The target is the antidote epsilon protein from Gardnerella vaginalis.

Target sequence: MFGLFNSFRKSSSGNTLSSLDNYRLTLGIELFKERGAAVLGRLHRYQKKRNISIDDDSNPSIQASNKLSDLVNTKVYCISSFDELKKFNQQLDNVEKSFLKS

Starting nanobody, numbered sequentially rather than by an antibody scheme: QVQLQESGGGLVQAGGSLRLSCAASGSSSYPYNMGWYRQAPGKQREFVAISYGRRIKYAGSVKGRFTISRDNAKNTVYLQMNSLEPEDTAVYYCNVLYDAKQYWGQGTQVTVSA

Computed backbone of the complex, before any changes:
Amino acid sequence: MFGLFNSFRKSSSGNTLSSLDNYRLTLGIELFKERGAAVLGRLHRYQKKRNISIDDDSNPSIQASNKLSDLVNTKVYCISSFDELKKFNQQLDNVEKSFLKS
Amino acid sequence: QVQLQESGGGLVQAGGSLRLSCAASGSSSYPYNMGWYRQAPGKQREFVAISYGRRIKYAGSVKGRFTISRDNAKNTVYLQMNSLEPEDTAVYYCNVLYDAKQYWGQGTQVTVSA
Repeated sequence: MFGLFNSFRKSSSGNTLSSLDNYRLTLGIELFKERGAAVLGRLHRYQKKRNISIDDDSNPSIQASNKLSDLVNTKVYCISSFDELKKFNQQLDNVEKSFLKS
Repeated sequence: QVQLQESGGGLVQAGGSLRLSCAASGSSSYPYNMGWYRQAPGKQREFVAISYGRRIKYAGSVKGRFTISRDNAKNTVYLQMNSLEPEDTAVYYCNVLYDAKQYWGQGTQVTVSA
């Protein structure tokens, strides 16, 4: 909720059609951040249960959590299209399928 | 119910230093991800630094000048800001991921004068 104001993108003209699409994209980005945090939390529990060292860069689950941390905390601020948002959500789906089934 | 309490902001001359702190309360376990973001007037919020596990990432504009650290026993994250420039002027926000949920502080003002 707090981040919606700060995620707003403004078109060069500021017209109403561009403003509506910006609102929709902003909400989708906030939902992605919320879901991404949840997936990361589950992945961290997965690693802890299995005594996987967070420094084990060769472990696929560590590679996944590093990638997701980058998406959720840094790259998310560069999303400028619904297609990019869809690809980011697909990354979350892939992690869930690979590590978090059950 | 995690609550974040930020401190350490203020006014400093260019070239100076500040240390920000953000204490998380409301649980006995430490957050997985802790980080700092900032928002200057008229600009979008931007990433500054994050710690997750033993990994640390910085925005390019602050690398070499800012250092994130944390004290897991106190559930506190710090941002040491050295060689401050006027372009670093912003409200600084801490963010933590705790038990699969993100939390934000209310922000602390940092002002760097020429």

All structures and outcomes here come from computed predictions, not from measurements.

Q102→L is expected to improve binding. This CDR3 residue rests against the target's A37 both before and after the change, and leucine probably suits that methyl group better than a polar amide does. Elsewhere, the binder's N33 gains a hydrogen bond to target S69, while its R54 loses a salt bridge to target D55. This variant becomes the parent.

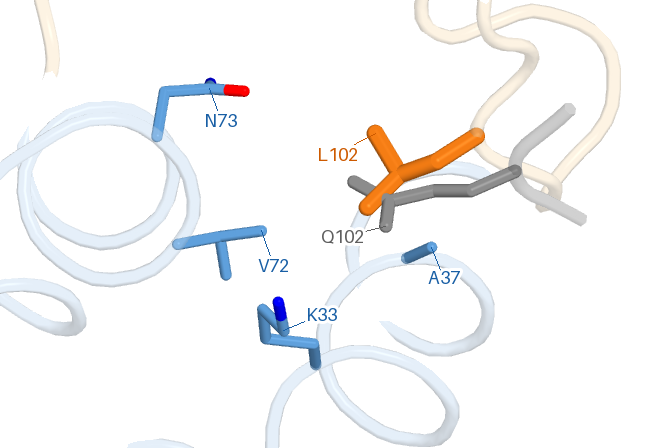
Q102→L, with the old side chain in gray, the new one in orange, and target K33, A37, V72 and N73 in blue. Dashes in these pictures mark polar contacts in a single prediction; the description keeps to bonds found in a majority of the models.

With I50→Q + R54→Q in place, the binder is predicted to hold the target far more loosely. In the parent's CDR2, I50 lies against target N73 and R54 against target D55. The variant cannot be placed reliably on the target, so there are no new contacts to compare, and either change could be responsible. Neither is kept.

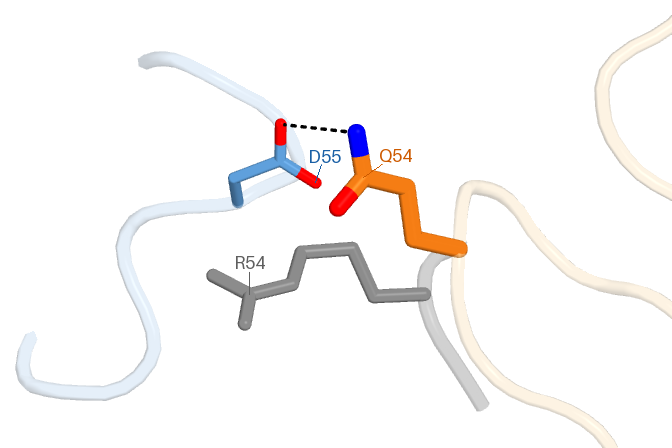
R54→Q beside target D55.

Note that N33→L is expected to weaken the complex greatly. The parent's N33, in CDR1, hydrogen-bonds to target S69. Leucine is similar in size but cannot make that bond, which may be why no dependable binding arrangement emerges. Asparagine stays.

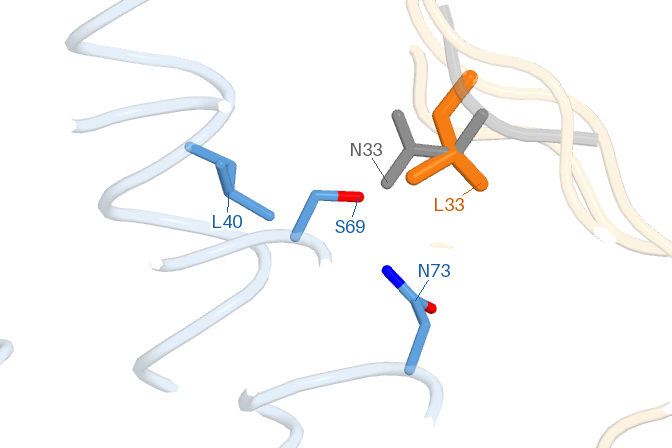
N33→L with target L40, S69 and N73.

A100→G is expected to improve binding greatly. The CDR3 alanine touches target A38 and shares a backbone-to-backbone hydrogen bond with it. Glycine gives up the packing but keeps the bond, and the binder's N33 picks up a hydrogen bond to target N73. A plausible reading is that removing the methyl group lets the loop settle more comfortably against the helix. G100 joins L102 in the parent.

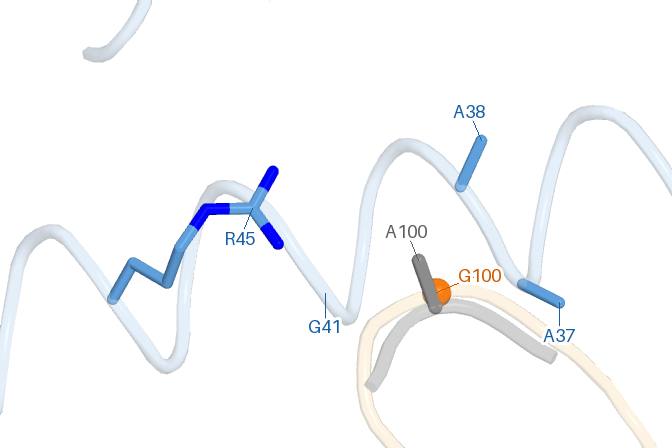
A100→G with target A37, A38, G41 and R45.

Once I50→Y + R54→N is introduced, the modelled binder holds the target more loosely. Y50 keeps the contact with target N73 and adds a hydrogen bond to it, but N54 only grazes the target loop where arginine had a salt bridge to D55. The binder also shifts, and its N33 and Y37 lose their hydrogen bonds to target N73. Crowding by the ring or loss of the charge could be to blame, and the parent is retained.

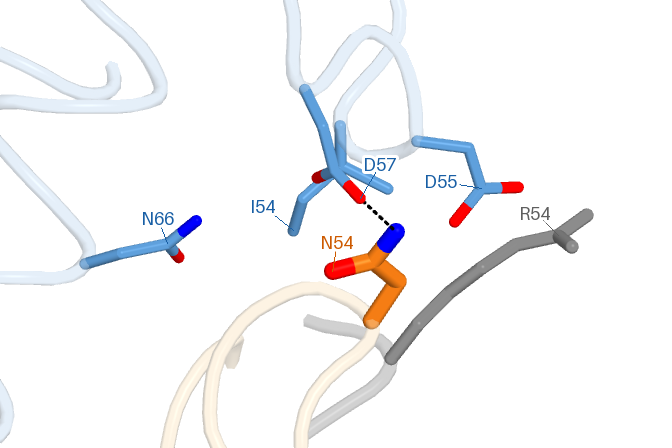
R54→N with target I54, D55, D57 and N66.

Note that R55→Y is expected to weaken the complex. In CDR2, arginine lies against target N66, and tyrosine keeps that contact while also reaching target D57. The added contact brings no net benefit, perhaps because a positive charge suits this acidic loop better than a neutral ring. Arginine stays.

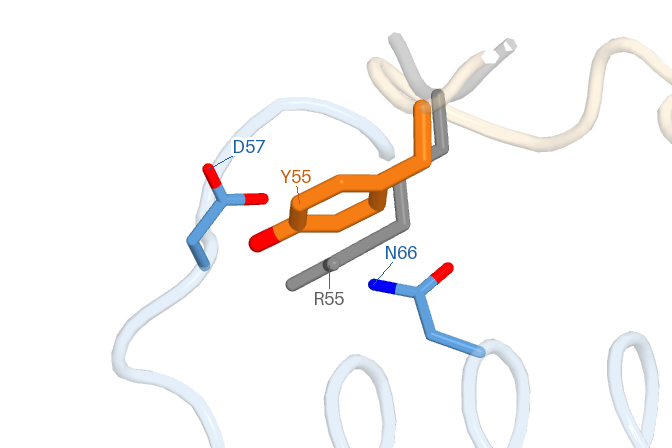
R55→Y with target D57 and N66.

P31→I + Y32→H is expected to improve binding. Position 31 of CDR1 has no consistent contact with the target as either residue. At position 32, tyrosine touches target H44 and I54, whereas the smaller histidine touches only H44. The binder's R55 also trades its contact with target N66 for a salt bridge to target D57. The gain could come from the histidine's fit, from freeing the backbone of proline, or from both. Both changes pass into the parent.

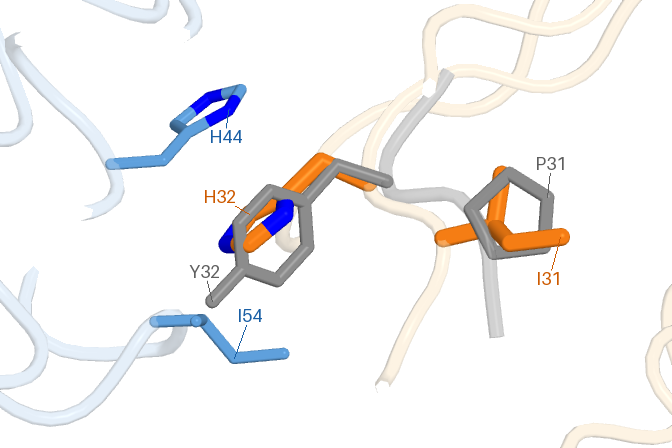
P31→I + Y32→H with target H44 and I54.

With H32→F + L102→Y in place, the binder is predicted to bind far more loosely. Both rings keep the old contacts and extend them, F32 to target I54 and Y102 to target V72. However, the hydrogen bonds from binder N33 to target N73 and from binder G100 to target A38 disappear. The extra bulk may push these polar partners apart, though neither change can be singled out. The pair is dropped.

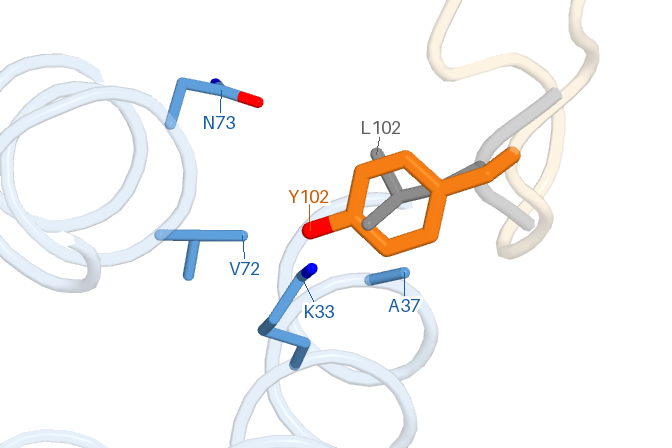
L102→Y with target K33, A37, V72 and N73.

Note that Y52→F is expected to leave the complex essentially unchanged. Either ring at this CDR2 position lies across target N66, S69 and D70, which suggests that the hydroxyl contributes little. The parent keeps tyrosine.

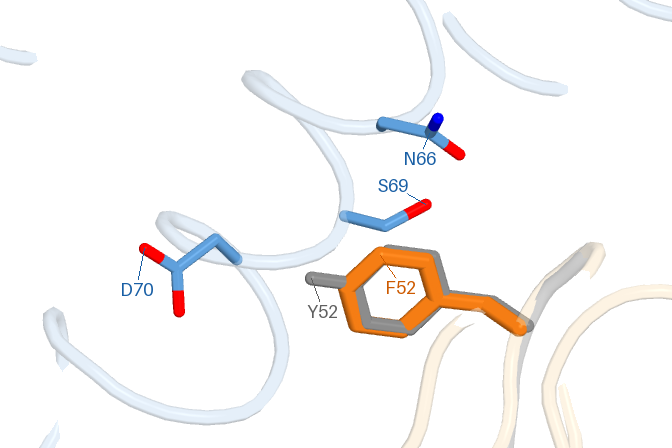
Y52→F with target N66, S69 and D70.

R54→K is expected to leave binding about as it is. Lysine touches target D55 just as arginine does, and both offer a long, positively charged side chain to an acidic partner. The change is not carried forward.

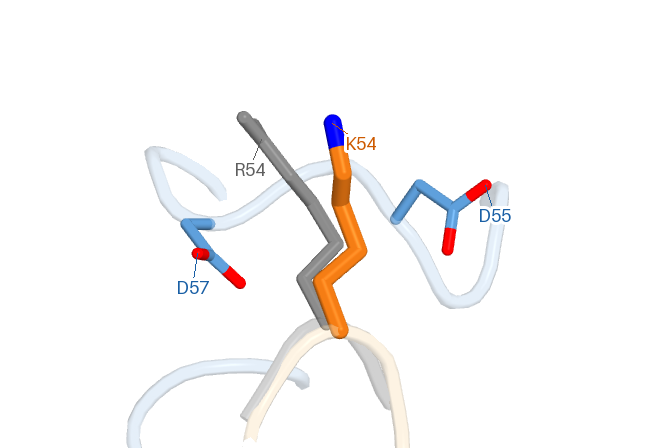
R54→K with target D55 and D57.

Once Y52→S is made, the binder is predicted to hold the target less tightly. Serine hydrogen-bonds to target S69 but gives up the ring's broad contact with N66, S69 and D70. The binder's N33 and Y37 also lose their hydrogen bonds to target N73, so the ring may help position its neighbours as well as cover the helix. Tyrosine remains.

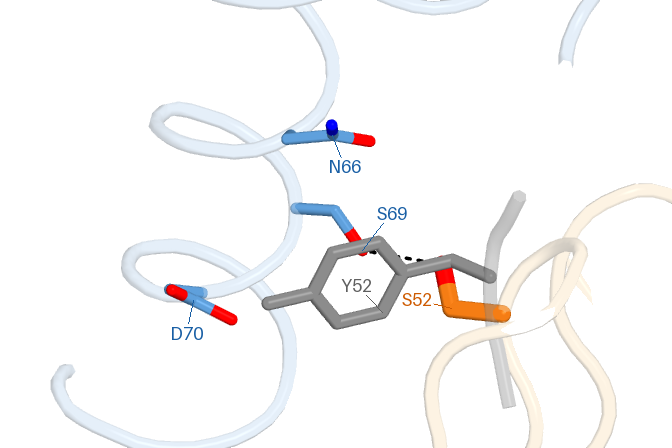
Y52→S with target N66, S69 and D70.

Note that I50→G + G100→R is expected to weaken the complex severely. One change removes the side chain that rests on target N73, and the other puts a large one where the binder's backbone bonds to target A38. Either could be disruptive, but the modelled placement is too uncertain to show what happens. The parent stands.

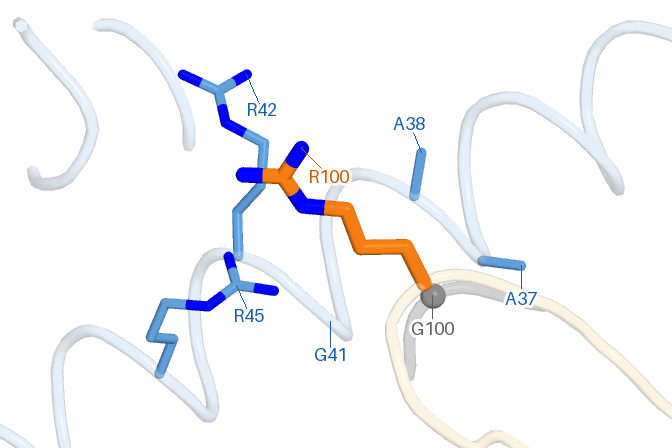
G100→R with target A37, A38, G41, R42 and R45.

S29→G + L102→I is expected to weaken binding. Position 29 in CDR1 makes no lasting contact either way, and I102 touches target K33 and A37 as leucine does, so the contacts do not explain the result. A floppier CDR1 and isoleucine's different branching are both possible causes. Neither change is kept.

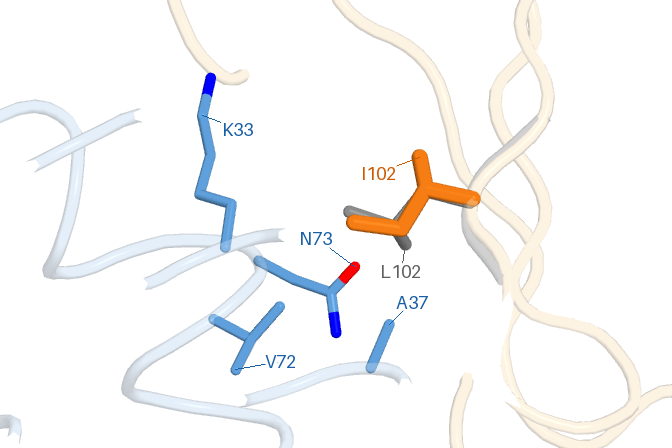
L102→I with target K33, A37, V72 and N73.

With Y52→T in place, the computed binding is looser. Threonine only brushes target S69, where tyrosine covers N66, S69 and D70. As with serine, binder N33 and Y37 lose their hydrogen bonds to target N73, which supports the idea that the ring matters more here than a hydroxyl. The parent again keeps Y52.

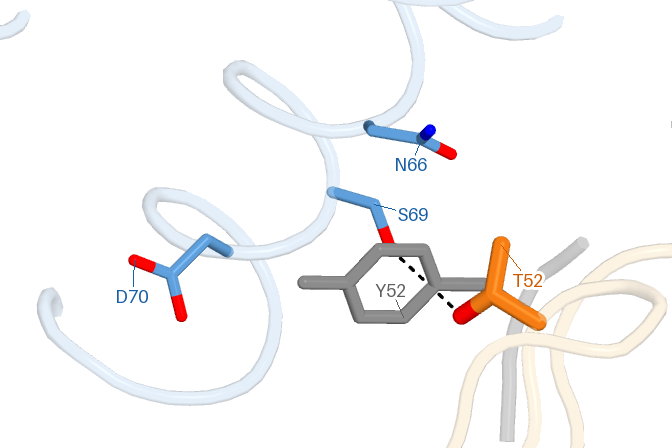
Y52→T with target N66, S69 and D70.

Note that K57→R is expected to leave the complex about as stable as before. This CDR2 position forms a salt bridge to target D70 with either residue, although arginine loses lysine's packing against it. The charge pairing seems to be what counts, and lysine stays.

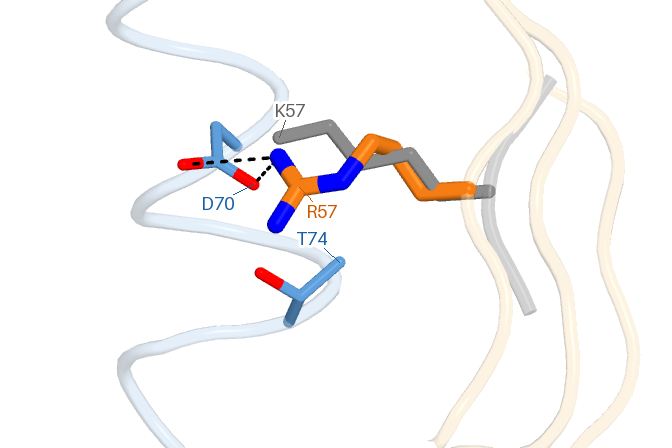
K57→R with target D70 and T74.

H32→Y is expected to weaken binding. Tyrosine keeps the contact with target H44 and regains the one with target I54, so lost contact is not the explanation. Because this variant restores the original residue while leaving I31 in place, it shows that histidine itself is favored in this setting. It does not tell us whether I31 helps too. H32 is retained.

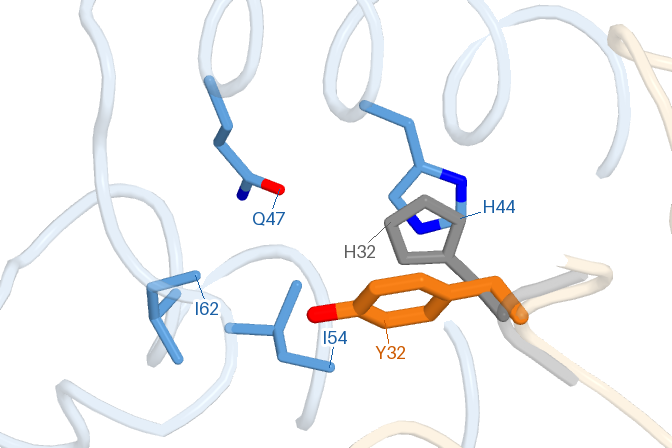
H32→Y with target H44, Q47, I54 and I62.

Once H32→S + N33→Y is introduced, the binder is predicted to bind much more loosely. S32 hardly reaches target H44, which histidine rests against. Y33 lies against target L40, H44 and S69 but lacks asparagine's hydrogen bonds to S69 and N73, and binder Y37 loses a hydrogen bond to N73 as well. New packing apparently cannot make up for these losses, though the two changes are not separated here. Both are discarded.

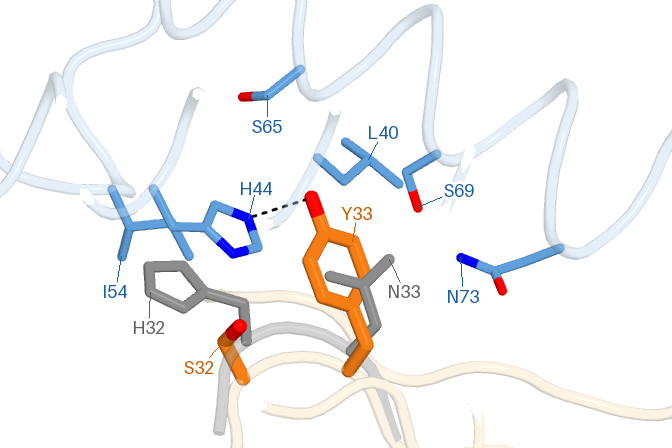
H32→S + N33→Y with target L40, H44, I54, S69 and N73.

Note that H32→L is expected to weaken the complex greatly. Leucine still touches target H44, but the neighbouring binder residue N33 loses its hydrogen bond to target S69, and new polar contacts from binder R54 and R55 do not compensate. A branched aliphatic side chain may seat CDR1 differently from a flat, polar ring. Histidine stays.

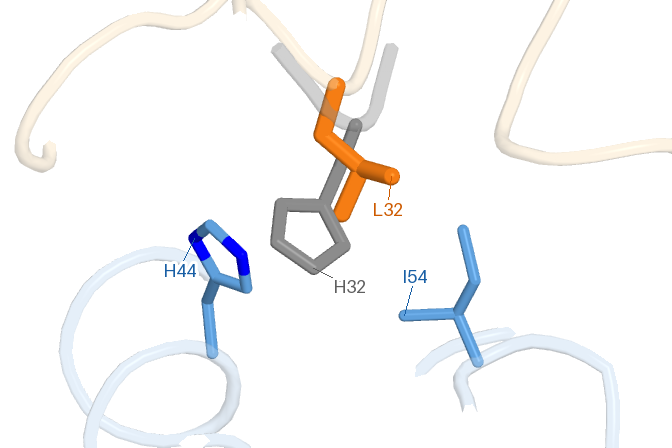
H32→L with target H44 and I54.

D99→Q is expected to leave binding much as it is. The CDR3 aspartate forms a salt bridge with target R45, whereas glutamine finds no regular partner. That bridge seems to add little, perhaps because pairing the charges barely repays the cost of taking them out of water. The parent keeps D99.

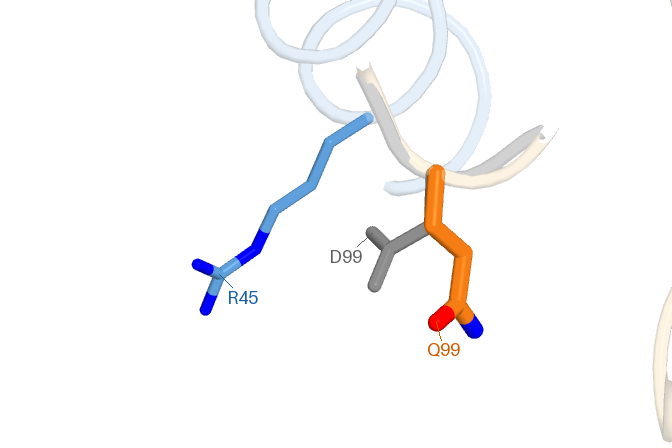
D99→Q beside target R45.

The best design overall is the parent carrying P31→I + Y32→H + A100→G + Q102→L. It is predicted to bind far better than the starting nanobody, and its interface is modelled with confidence.

Final sequence: QVQLQESGGGLVQAGGSLRLSCAASGSSSYIHNMGWYRQAPGKQREFVAISYGRRIKYAGSVKGRFTISRDNAKNTVYLQMNSLEPEDTAVYYCNVLYDGKLYWGQGTQVTVSA

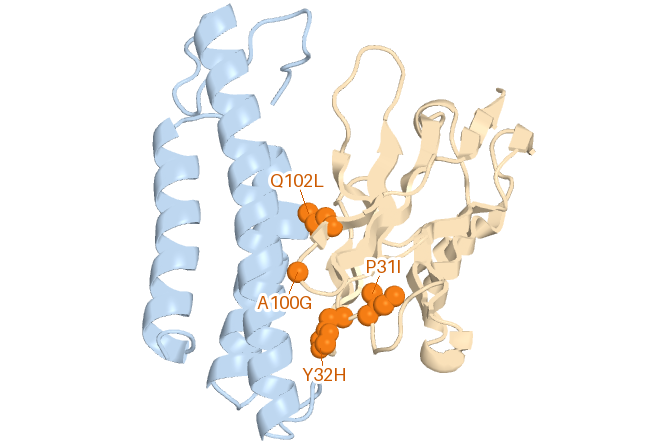
The whole final complex, with the target in pale blue, the binder in pale orange and the side chains that differ from the start as orange spheres.

Against this target, the predictions favor a binder that preserves the hydrogen bonds to target S69 and N73. The binder's N33 bonds to both, and its framework Y37 bonds to N73 while leaning on target Y77. Around them, binder I50 and F47 cover target N73 and T74 respectively, and position 52 needs an aromatic ring, either tyrosine or phenylalanine, across target N66, S69 and D70. At binder position 32, histidine is preferred against target H44 over tyrosine and especially over leucine.

In CDR3, the predictions favor glycine at 100, where the backbone meets target A38, and leucine at 102 against target K33 and A37. In CDR2, they favor keeping positive side chains at 54, 55 and 57, facing target D55, D57 and D70 respectively. Lysine and arginine serve about equally at binder positions 54 and 57, while the salt bridge from binder D99 appears dispensable.

The changes to avoid are small polar residues at binder position 52, replacements for N33 that give up its hydrogen bonds, and added bulk that gains contact at the expense of existing polar pairings. Several variants touch more of the target at the changed position and are still predicted to bind less well.